Client: What surface does the binder cover? The target is a PD-(D/E)XK nuclease superfamily protein from Sphingobacteriaceae: MHEYKTDNIRSWLEESLRSLAFADQILLERRVKEECINHRLARFLELCYPSVFHDEFPANLDIDLEYNKNVNEGAKMLEIENGVLISIRPDIIVHHRLNNSSNILAVEAKLDYLRPGDRIKLSGLVKEPYNYLYSVGISYLPEKKYFRVMLCSRDNEAFLFDVDKI
The starting minibinder is: GDRDRDRDRDRRERNRTPDEIRAEFEAKAADELTRIANAYARLSEAVRNGASSRLIDILATLLGMNLGILPALYIKYKAELSQ

In silico complex, binder last:
């Protein structure tokens, strides 16, 4: 059984983002579409898992990417304050396919800073009915020497930190 | 907000003395040496335990990346001293 403590999730994100910055500097400098960067980040989440959790990436764990954020009718929506509805399809999810009771990580990523709506979405993703253990907002910030990360969990206050790109 | 935090961080980085730049490099290099040692330990453990070739390849790749980061830190440090 894998224990997904906040410190380990933070280290996982840090190692993955450091690896992304080192390996894919050109993508970050050229301001390619967010989806391209998200694909690379998902790869590094899988690659860095063994060094952080001291175990192979589990066979029943899956990392899925959302290609199109412009979801038409039938998209799942989160009702937030005052009846406002927002889309809830995270850019990257990490979850157990065979264990439908556990969603591990939901990632919302963008080139620029998180907006207030993004913070509300992150908070909603760790609550019923989605119940991700963690949600994270990542600002890639192509023109800065760091990524900005907001890590949220059900039981703790959101934690904001930067990851140096090198 | 975020933009105010970034402006303060950018200002601090621009205003660093050469001694501060050196100290930051030394701290990052020491941390990277620890990461290299840990990456090697993970690889060595996997080899000793007869892990799959796929896992060994992954851990070797991660070790290689960490080994590459250390000279990149030095290059950045030299560039910062030249500003």
């Amino acid at each position: 059984m894998h224990e997904y403590k906040t410190d380990n999730i933070r280290s996982w994100l840090e190692e993955s983002l450091r690896s992304l910055a080192f390996a894919d500097q050109i993508l970050l400098e050229r301001r390619v579409k967010e989806e391209c960067i998200n694909h690379r980040l998902a790869r590094f989440l899988e690659l860095c898992y063994p060094s952080v959790f001291h175990d192979e990436f589990p066979a029943n764990l899956d990392i899925d990417l959302e290609y199109n954020k412009n979801v038409n009718e039938g998209a799942k929506m989160l009702e937030i304050e005052n009846g406002v509805l927002i889309s809830i399809r995270p850019d990257i999810i990490v979850h157990h396919r065979l264990n439908n009771s556990s969603n591990i990580l939901a990632v919302e990523a963008k080139l620029d800073y998180l907006r207030p709506g993004d913070r509300i979405k992150l908070s909603g993703l760790v609550k019923e009915p989605y119940n991700y253990l963690y949600s994270v907002g990542i600002s890639y910030l192509p023109e800065k020497k760091y990524f900005r990360v907001m890590l949220c969990s059900r039981d703790n206050e959101a934690f904001l930190f930067d990851v140096d790109k090198i | 907000g975020d933009r105010d935090r970034d402006r303060d961080r950018d200002r601090r980085e621009r205003n660093r003395t050469p001694d501060e730049i050196r100290a930051e490099f030394e701290a990052k290099a020491a941390d990277e040496l620890t990461r290299i040692a840990n990456a090697y330990a993970r690889l060595s453990e996997a080899v000793r335990n007869g892990a799959s070739s796929r896992l060994i390849d992954i851990l070797a790749t991660l070790l290689g990346m960490n080994l590459g980061i250390l000279p990149a830190l030095y290059i950045k440090y030299k560039a910062e001293l030249s500003q």

Consultant: It covers a helical face of the target, including Phe22, Phe44 and Leu47, and neighboring strands bearing Tyr146 and Asp162. Binder helix 3 lies on the face, helix 1 meets the strands, and helix 2 reaches both. Every structure and outcome here is computed, not measured.

Client: Is the Leu59Gln variant going to bind the target worse?

Consultant: No, about equally, by prediction. Leu59 in helix 3 only grazes target Pro50 and Ser51, and glutamine still brushes Pro50, so there seems little to lose. The starting design remains the running best.

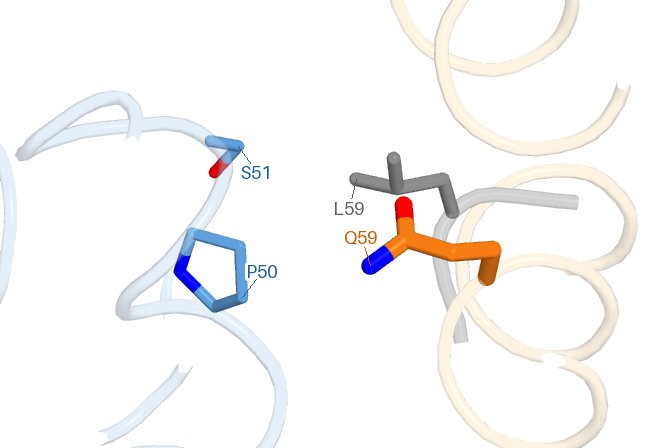
Leu59Gln beside target Pro50 and Ser51, with the old side chain gray, the new one orange and target residues blue. Each close-up shows one of several predicted models, with close polar atoms joined by dashes; some don't hold up in repeat predictions, and the text doesn't count them.

Client: Is Arg9Val with Met65Gln something I'd regret ordering?

Consultant: Probably; predicted binding gets far worse, with no reliable placement of the binder. Arg9 in helix 1 normally lies against target Tyr146 and forms salt bridges with Asp162 and Asp164, which valine cannot do. Met65 in helix 3 covers target Ser19 and Phe44, where glutamine may be too polar. Either loss could be responsible.

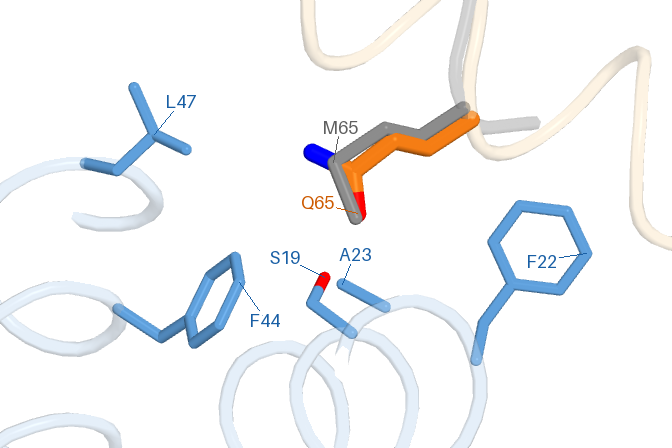
Met65Gln near target Ser19, Phe22, Phe44 and Leu47.

Client: Does Asn66Lys undermine what the running best does well?

Consultant: No, it is predicted to build on it. Asn66 in helix 3 just skims target Arg18, while the longer, positive lysine reaches target Glu15. That salt bridge likely explains the gain, and Lys66 is carried forward.

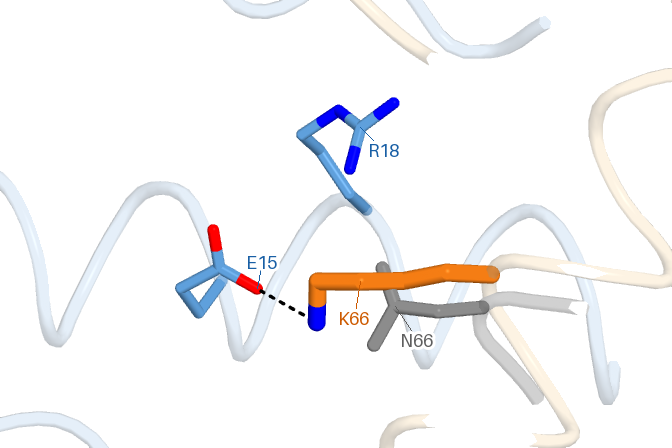
Asn66Lys beside target Glu15 and Arg18.

Client: Would Glu32Gln compromise the binder's hold?

Consultant: Unlikely; the modelled hold stays about the same. This helix 2 position trades a salt bridge with target Arg18 for a hydrogen bond, which apparently suffices. The running best keeps Glu32.

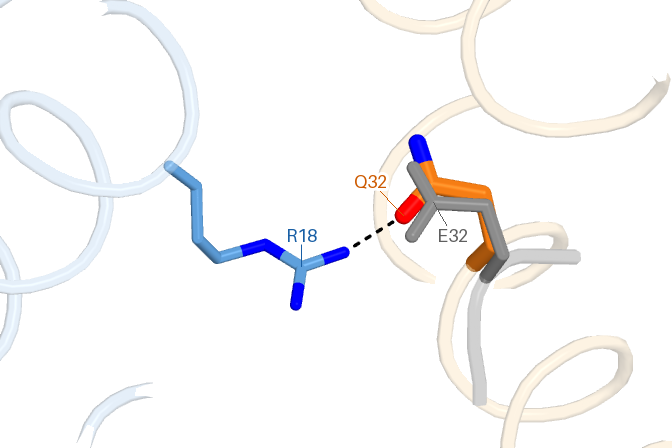
Glu32Gln beside target Arg18.

Client: Say what Glu45Lys does to the interaction.

Consultant: Nothing notable in the prediction. Glu45 in helix 2 hardly reaches target His54, and lysine finds no lasting partner. The position seems too peripheral for charge to matter, and Glu45 stays.

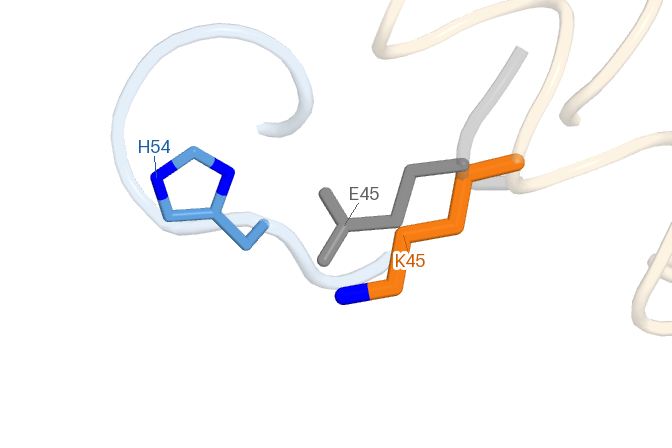
Glu45Lys near target His54.

Client: Is a variant with Arg9Asn, Arg35Val, Ile58Phe and Gly68Asp going to bind worse?

Consultant: Yes, far worse by prediction, and its position on the target is uncertain. It gives up Arg9's salt bridges and the one from Arg35 in helix 2 to target Glu15. In helix 3, it puts a bulky ring where Ile58 meets target Leu47, and a charge near target Phe22. Any of these could hurt.

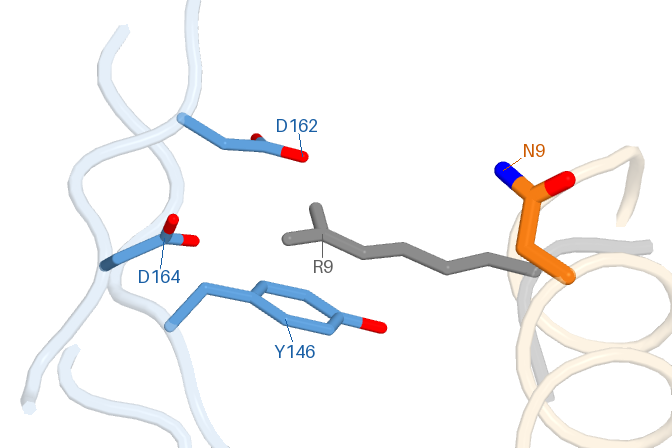
Arg9Asn, overlaid on the earlier design's pose, with target Tyr146, Asp162 and Asp164.

Client: Would I regret ordering Leu55Val?

Consultant: Not really; expected binding is about unchanged. Leu55 in helix 3 rests against target Pro50 and Glu56, and the shorter valine keeps only Glu56. The Pro50 contact looks dispensable here, though Leu55 stays.

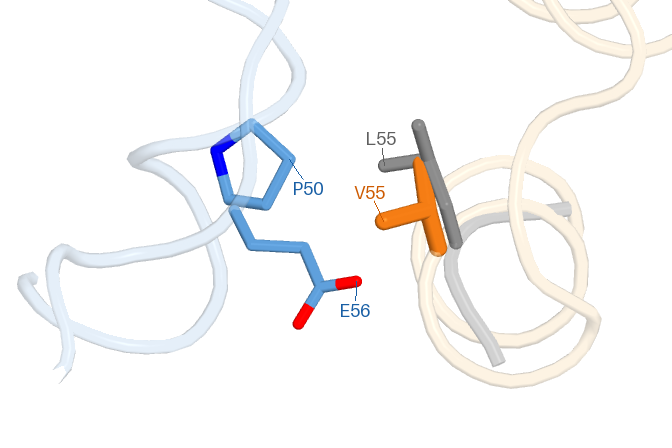
Leu55Val beside target Pro50 and Glu56.

Client: Do Arg3Gly, Arg5Lys, Ile58Ala and Glu80Tyr together undermine the running best?

Consultant: Yes, they are predicted to. In helix 1, Gly3 loses target Tyr113, and Lys5 only brushes target Arg148 and Leu160. In helix 3, Ala58 scarcely reaches target Leu47, and Tyr80 gives up a salt bridge to target Lys145. The losses may add up, but none is isolated.

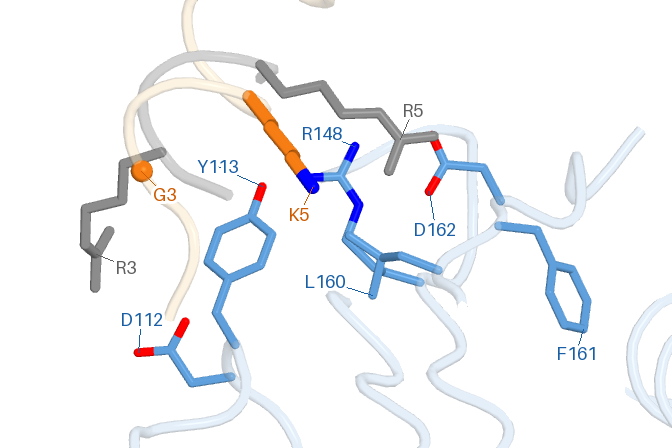
Arg5Lys and Arg3Gly near target Tyr113, Arg148, Leu160 and Asp162.

Client: Would Gly68Ser compromise the hold?

Consultant: Unlikely; the computed hold is much the same. Gly68 in helix 3 is just within reach of target Phe22, and serine rests against that ring. A small side chain seems to fit without adding much, so glycine stays.

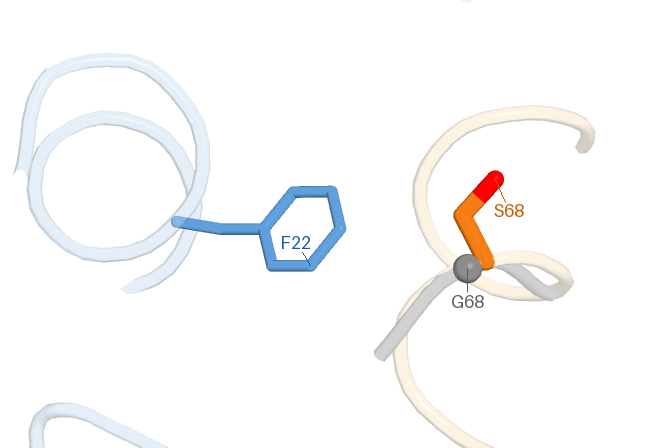
Gly68Ser beside target Phe22.

Client: Say what Asp8Glu, Glu20Asp, Ile58Asp and Met65Ile do together.

Consultant: They tighten the predicted interaction, and all four enter the running best. Positions 8 and 20, in helices 1 and 2, stay clear of the target. Asp58 keeps contact with target Leu47 and adds a salt bridge to target Arg43. Ile65, hydrophobic like methionine, still covers target Ser19, Phe22 and Phe44. Either of those two could help, but the credit cannot be divided.

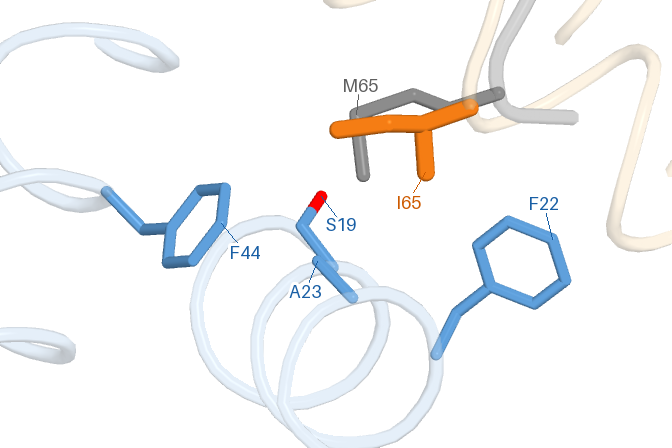
Met65Ile near target Ser19, Phe22 and Phe44.

Client: Is the variant with Glu32Gln and Arg54Lys going to bind worse?

Consultant: No, about equally in the model. Gln32 again hydrogen-bonds to target Arg18. Lys54 in helix 3 keeps arginine's salt bridge to target Glu46 while no longer sitting close to the positive target Arg43. That brings no evident gain, and neither replacement is kept.

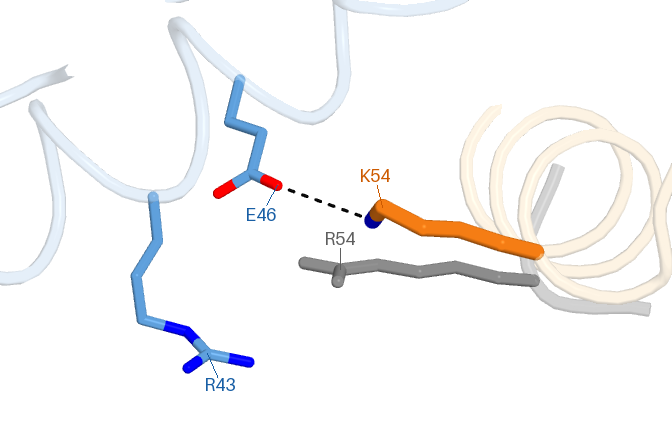
Arg54Lys beside target Arg43 and Glu46.

Client: Is Glu26Arg with Ser82Ala an order I'd regret?

Consultant: Not really; predicted binding is about level. Neither position, in helices 2 and 3 respectively, engages the target before or after, which probably explains it. The running best is unchanged.

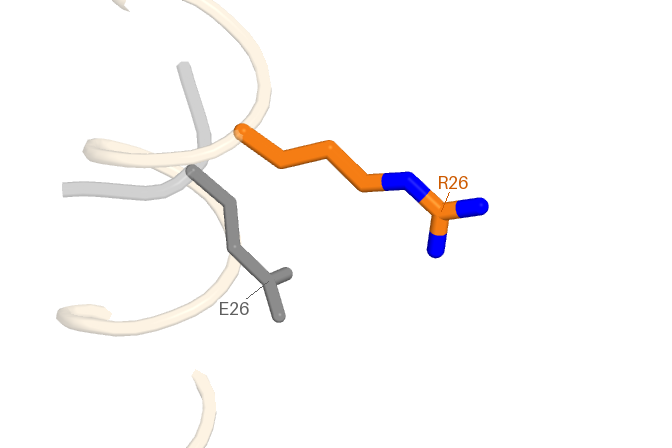
Glu26Arg, with no target residue near enough to draw.

Client: Does Arg54Lys with Ile75Glu undermine the running best?

Consultant: No, the pair is predicted to build on it, and both are kept. Lys54 again pairs with target Glu46, and binder Arg42 in helix 2 gains contact with target Ser51. The earlier neutral result with Lys54 hints that Glu75 matters, but this helix 3 position stays off the target, so the contacts give no clear explanation.

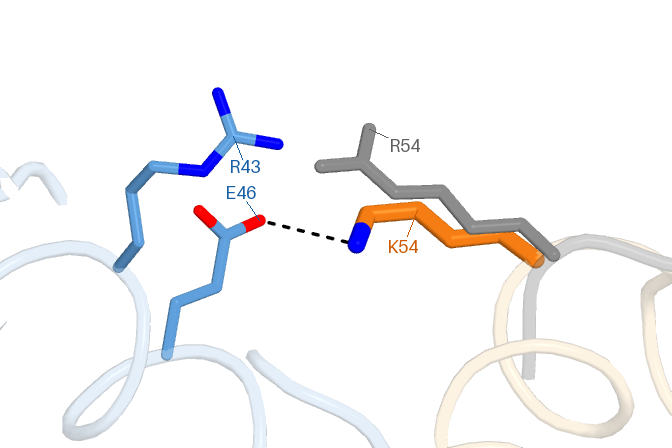
Arg54Lys beside target Arg43 and Glu46.

Client: Would Arg5Phe with Ile65Gln compromise the hold?

Consultant: Yes, the predicted hold is far weaker. Phe5 still meets target Leu160 but loses arginine's salt bridge to target Asp162. Gln65 hydrogen-bonds to target Ser19 and touches Phe22, yet lets go of Phe44. Both variants with Gln65 fare badly, suggesting a hydrophobic site, although each also removes a helix 1 arginine.

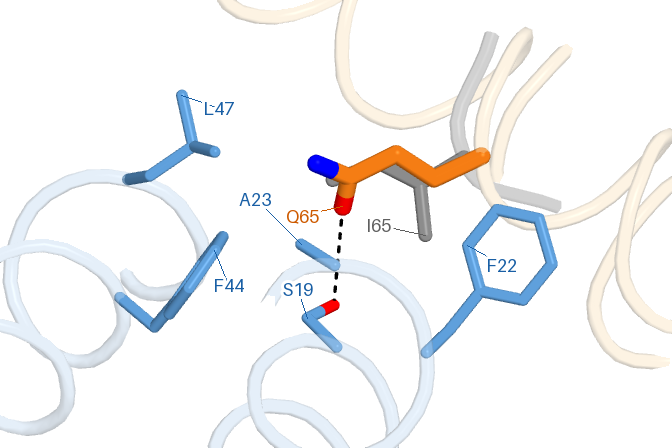
Ile65Gln near target Ser19, Phe22, Phe44 and Leu47.

Client: Say what Gly68Leu does.

Consultant: It loosens the modelled interaction. Leucine lies against target Phe22, but binder Arg42 loses its contacts with target Ser51. Since serine is tolerated, the larger side chain may be nudging the binder out of place. Gly68 stays.

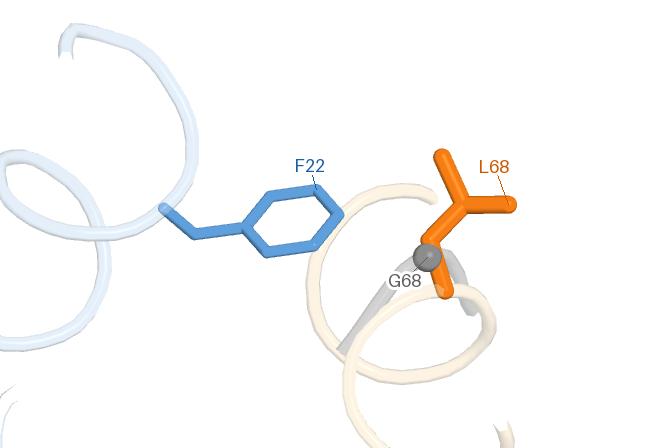
Gly68Leu beside target Phe22.

Client: Is the variant with Asp58Ile and Lys66His going to bind worse?

Consultant: Yes, it is predicted to. Ile58 adds target Pro50 to the Leu47 contact, but His66 offers target Glu15 a hydrogen bond in place of a salt bridge. Binder Lys54 also loses its pairing with target Glu46. Weaker charge pairing is a plausible cause, with neither replacement isolated.

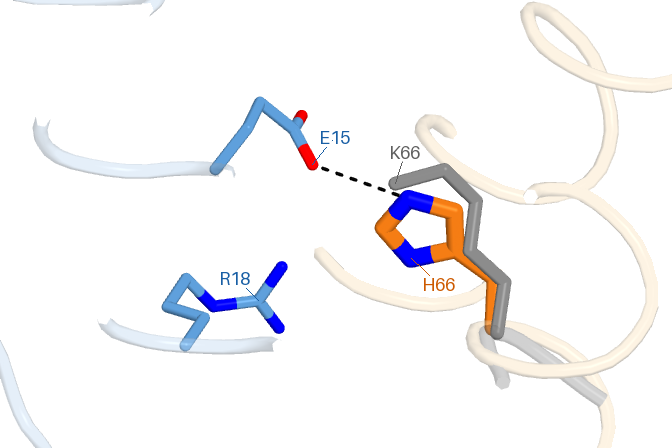
Lys66His beside target Glu15 and Arg18.

Client: Would I regret ordering Leu62Phe with Ile69Gln?

Consultant: No, the pair improves predicted binding and joins the running best. Both sit in helix 3. Leu62 touches target Cys48, while the broader phenylalanine also reaches Glu15 and Ser51. Gln69 gives up isoleucine's contact with target Ile166, but keeps Phe22 and hydrogen-bonds to the backbone of target Arg18. The wider coverage, the new bond or both may help.

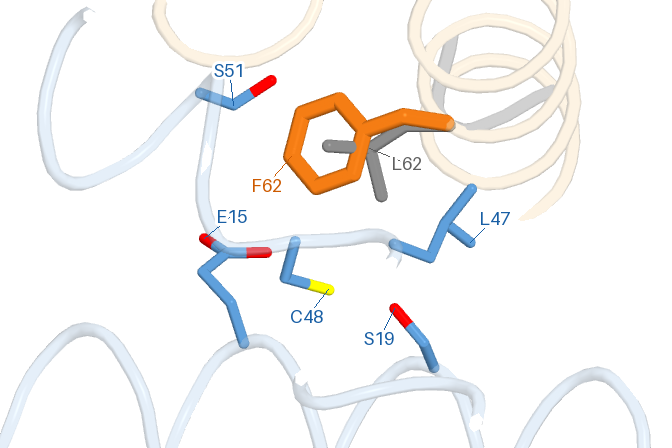
Leu62Phe near target Glu15, Cys48 and Ser51.

Client: Does Arg9Asn with Gln69Asn undermine the running best?

Consultant: Yes, severely, by prediction. Asn9 loses target Tyr146, Asp162 and Asp164, and the salt bridges of binder Arg5 and Lys28 to those aspartates vanish too. Asn69 keeps target Phe22 but seems too short for the backbone hydrogen bond. Every variant lacking Arg9 fares far worse, though it is never replaced alone.

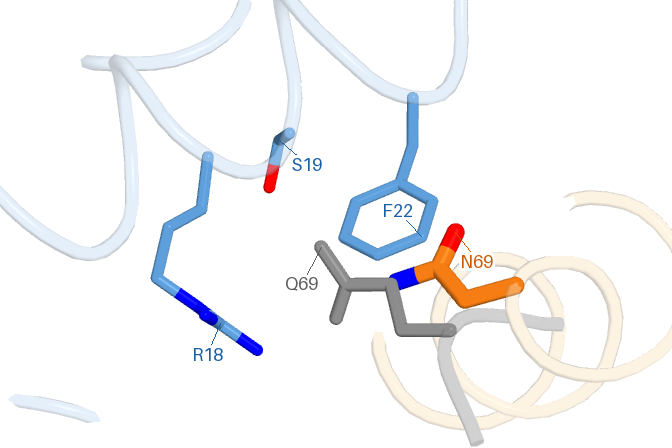
Gln69Asn near target Arg18, Ser19 and Phe22.

Client: Which design is best overall?

Consultant: The one combining Asp8Glu, Glu20Asp, Arg54Lys, Ile58Asp, Leu62Phe, Met65Ile, Asn66Lys, Ile69Gln and Ile75Glu. It is predicted to bind far better than the start, with a confidently modelled interface: GDRDRDRERDRRERNRTPDDIRAEFEAKAADELTRIANAYARLSEAVRNGASSKLIDDLATFLGIKLGQLPALYEKYKAELSQ

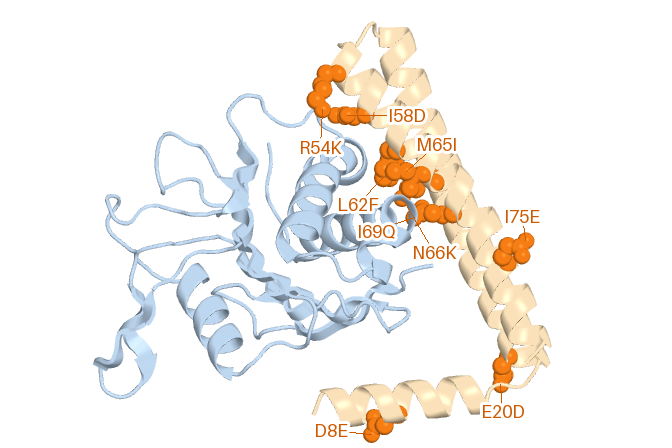
The whole final complex, with the target pale blue, the binder pale orange and side chains that differ from the start as orange spheres.

Client: So what does this target want from a binder?

Consultant: On the strands, the predictions favor arginines at binder positions 5 and 9, facing target Asp162 and Asp164. On the helical face, they favor a hydrophobic residue at 65 over target Phe22 and Phe44, with phenylalanine at 62 against target Cys48 and glutamine at 69 reaching the target backbone. Around that core, they favor lysine at 66 for target Glu15, a positive residue at 54 for target Glu46, and aspartate at 58 beside target Leu47. The evidence is most direct for Lys66, since the other gains come in groups.

Binder positions 32, 45, 55 and 59 tolerate the replacements tried. The predictions argue against bulk at 68 and, less directly, against glutamine at 65, a shorter side chain at 69, or losing the arginines at 5 and 9.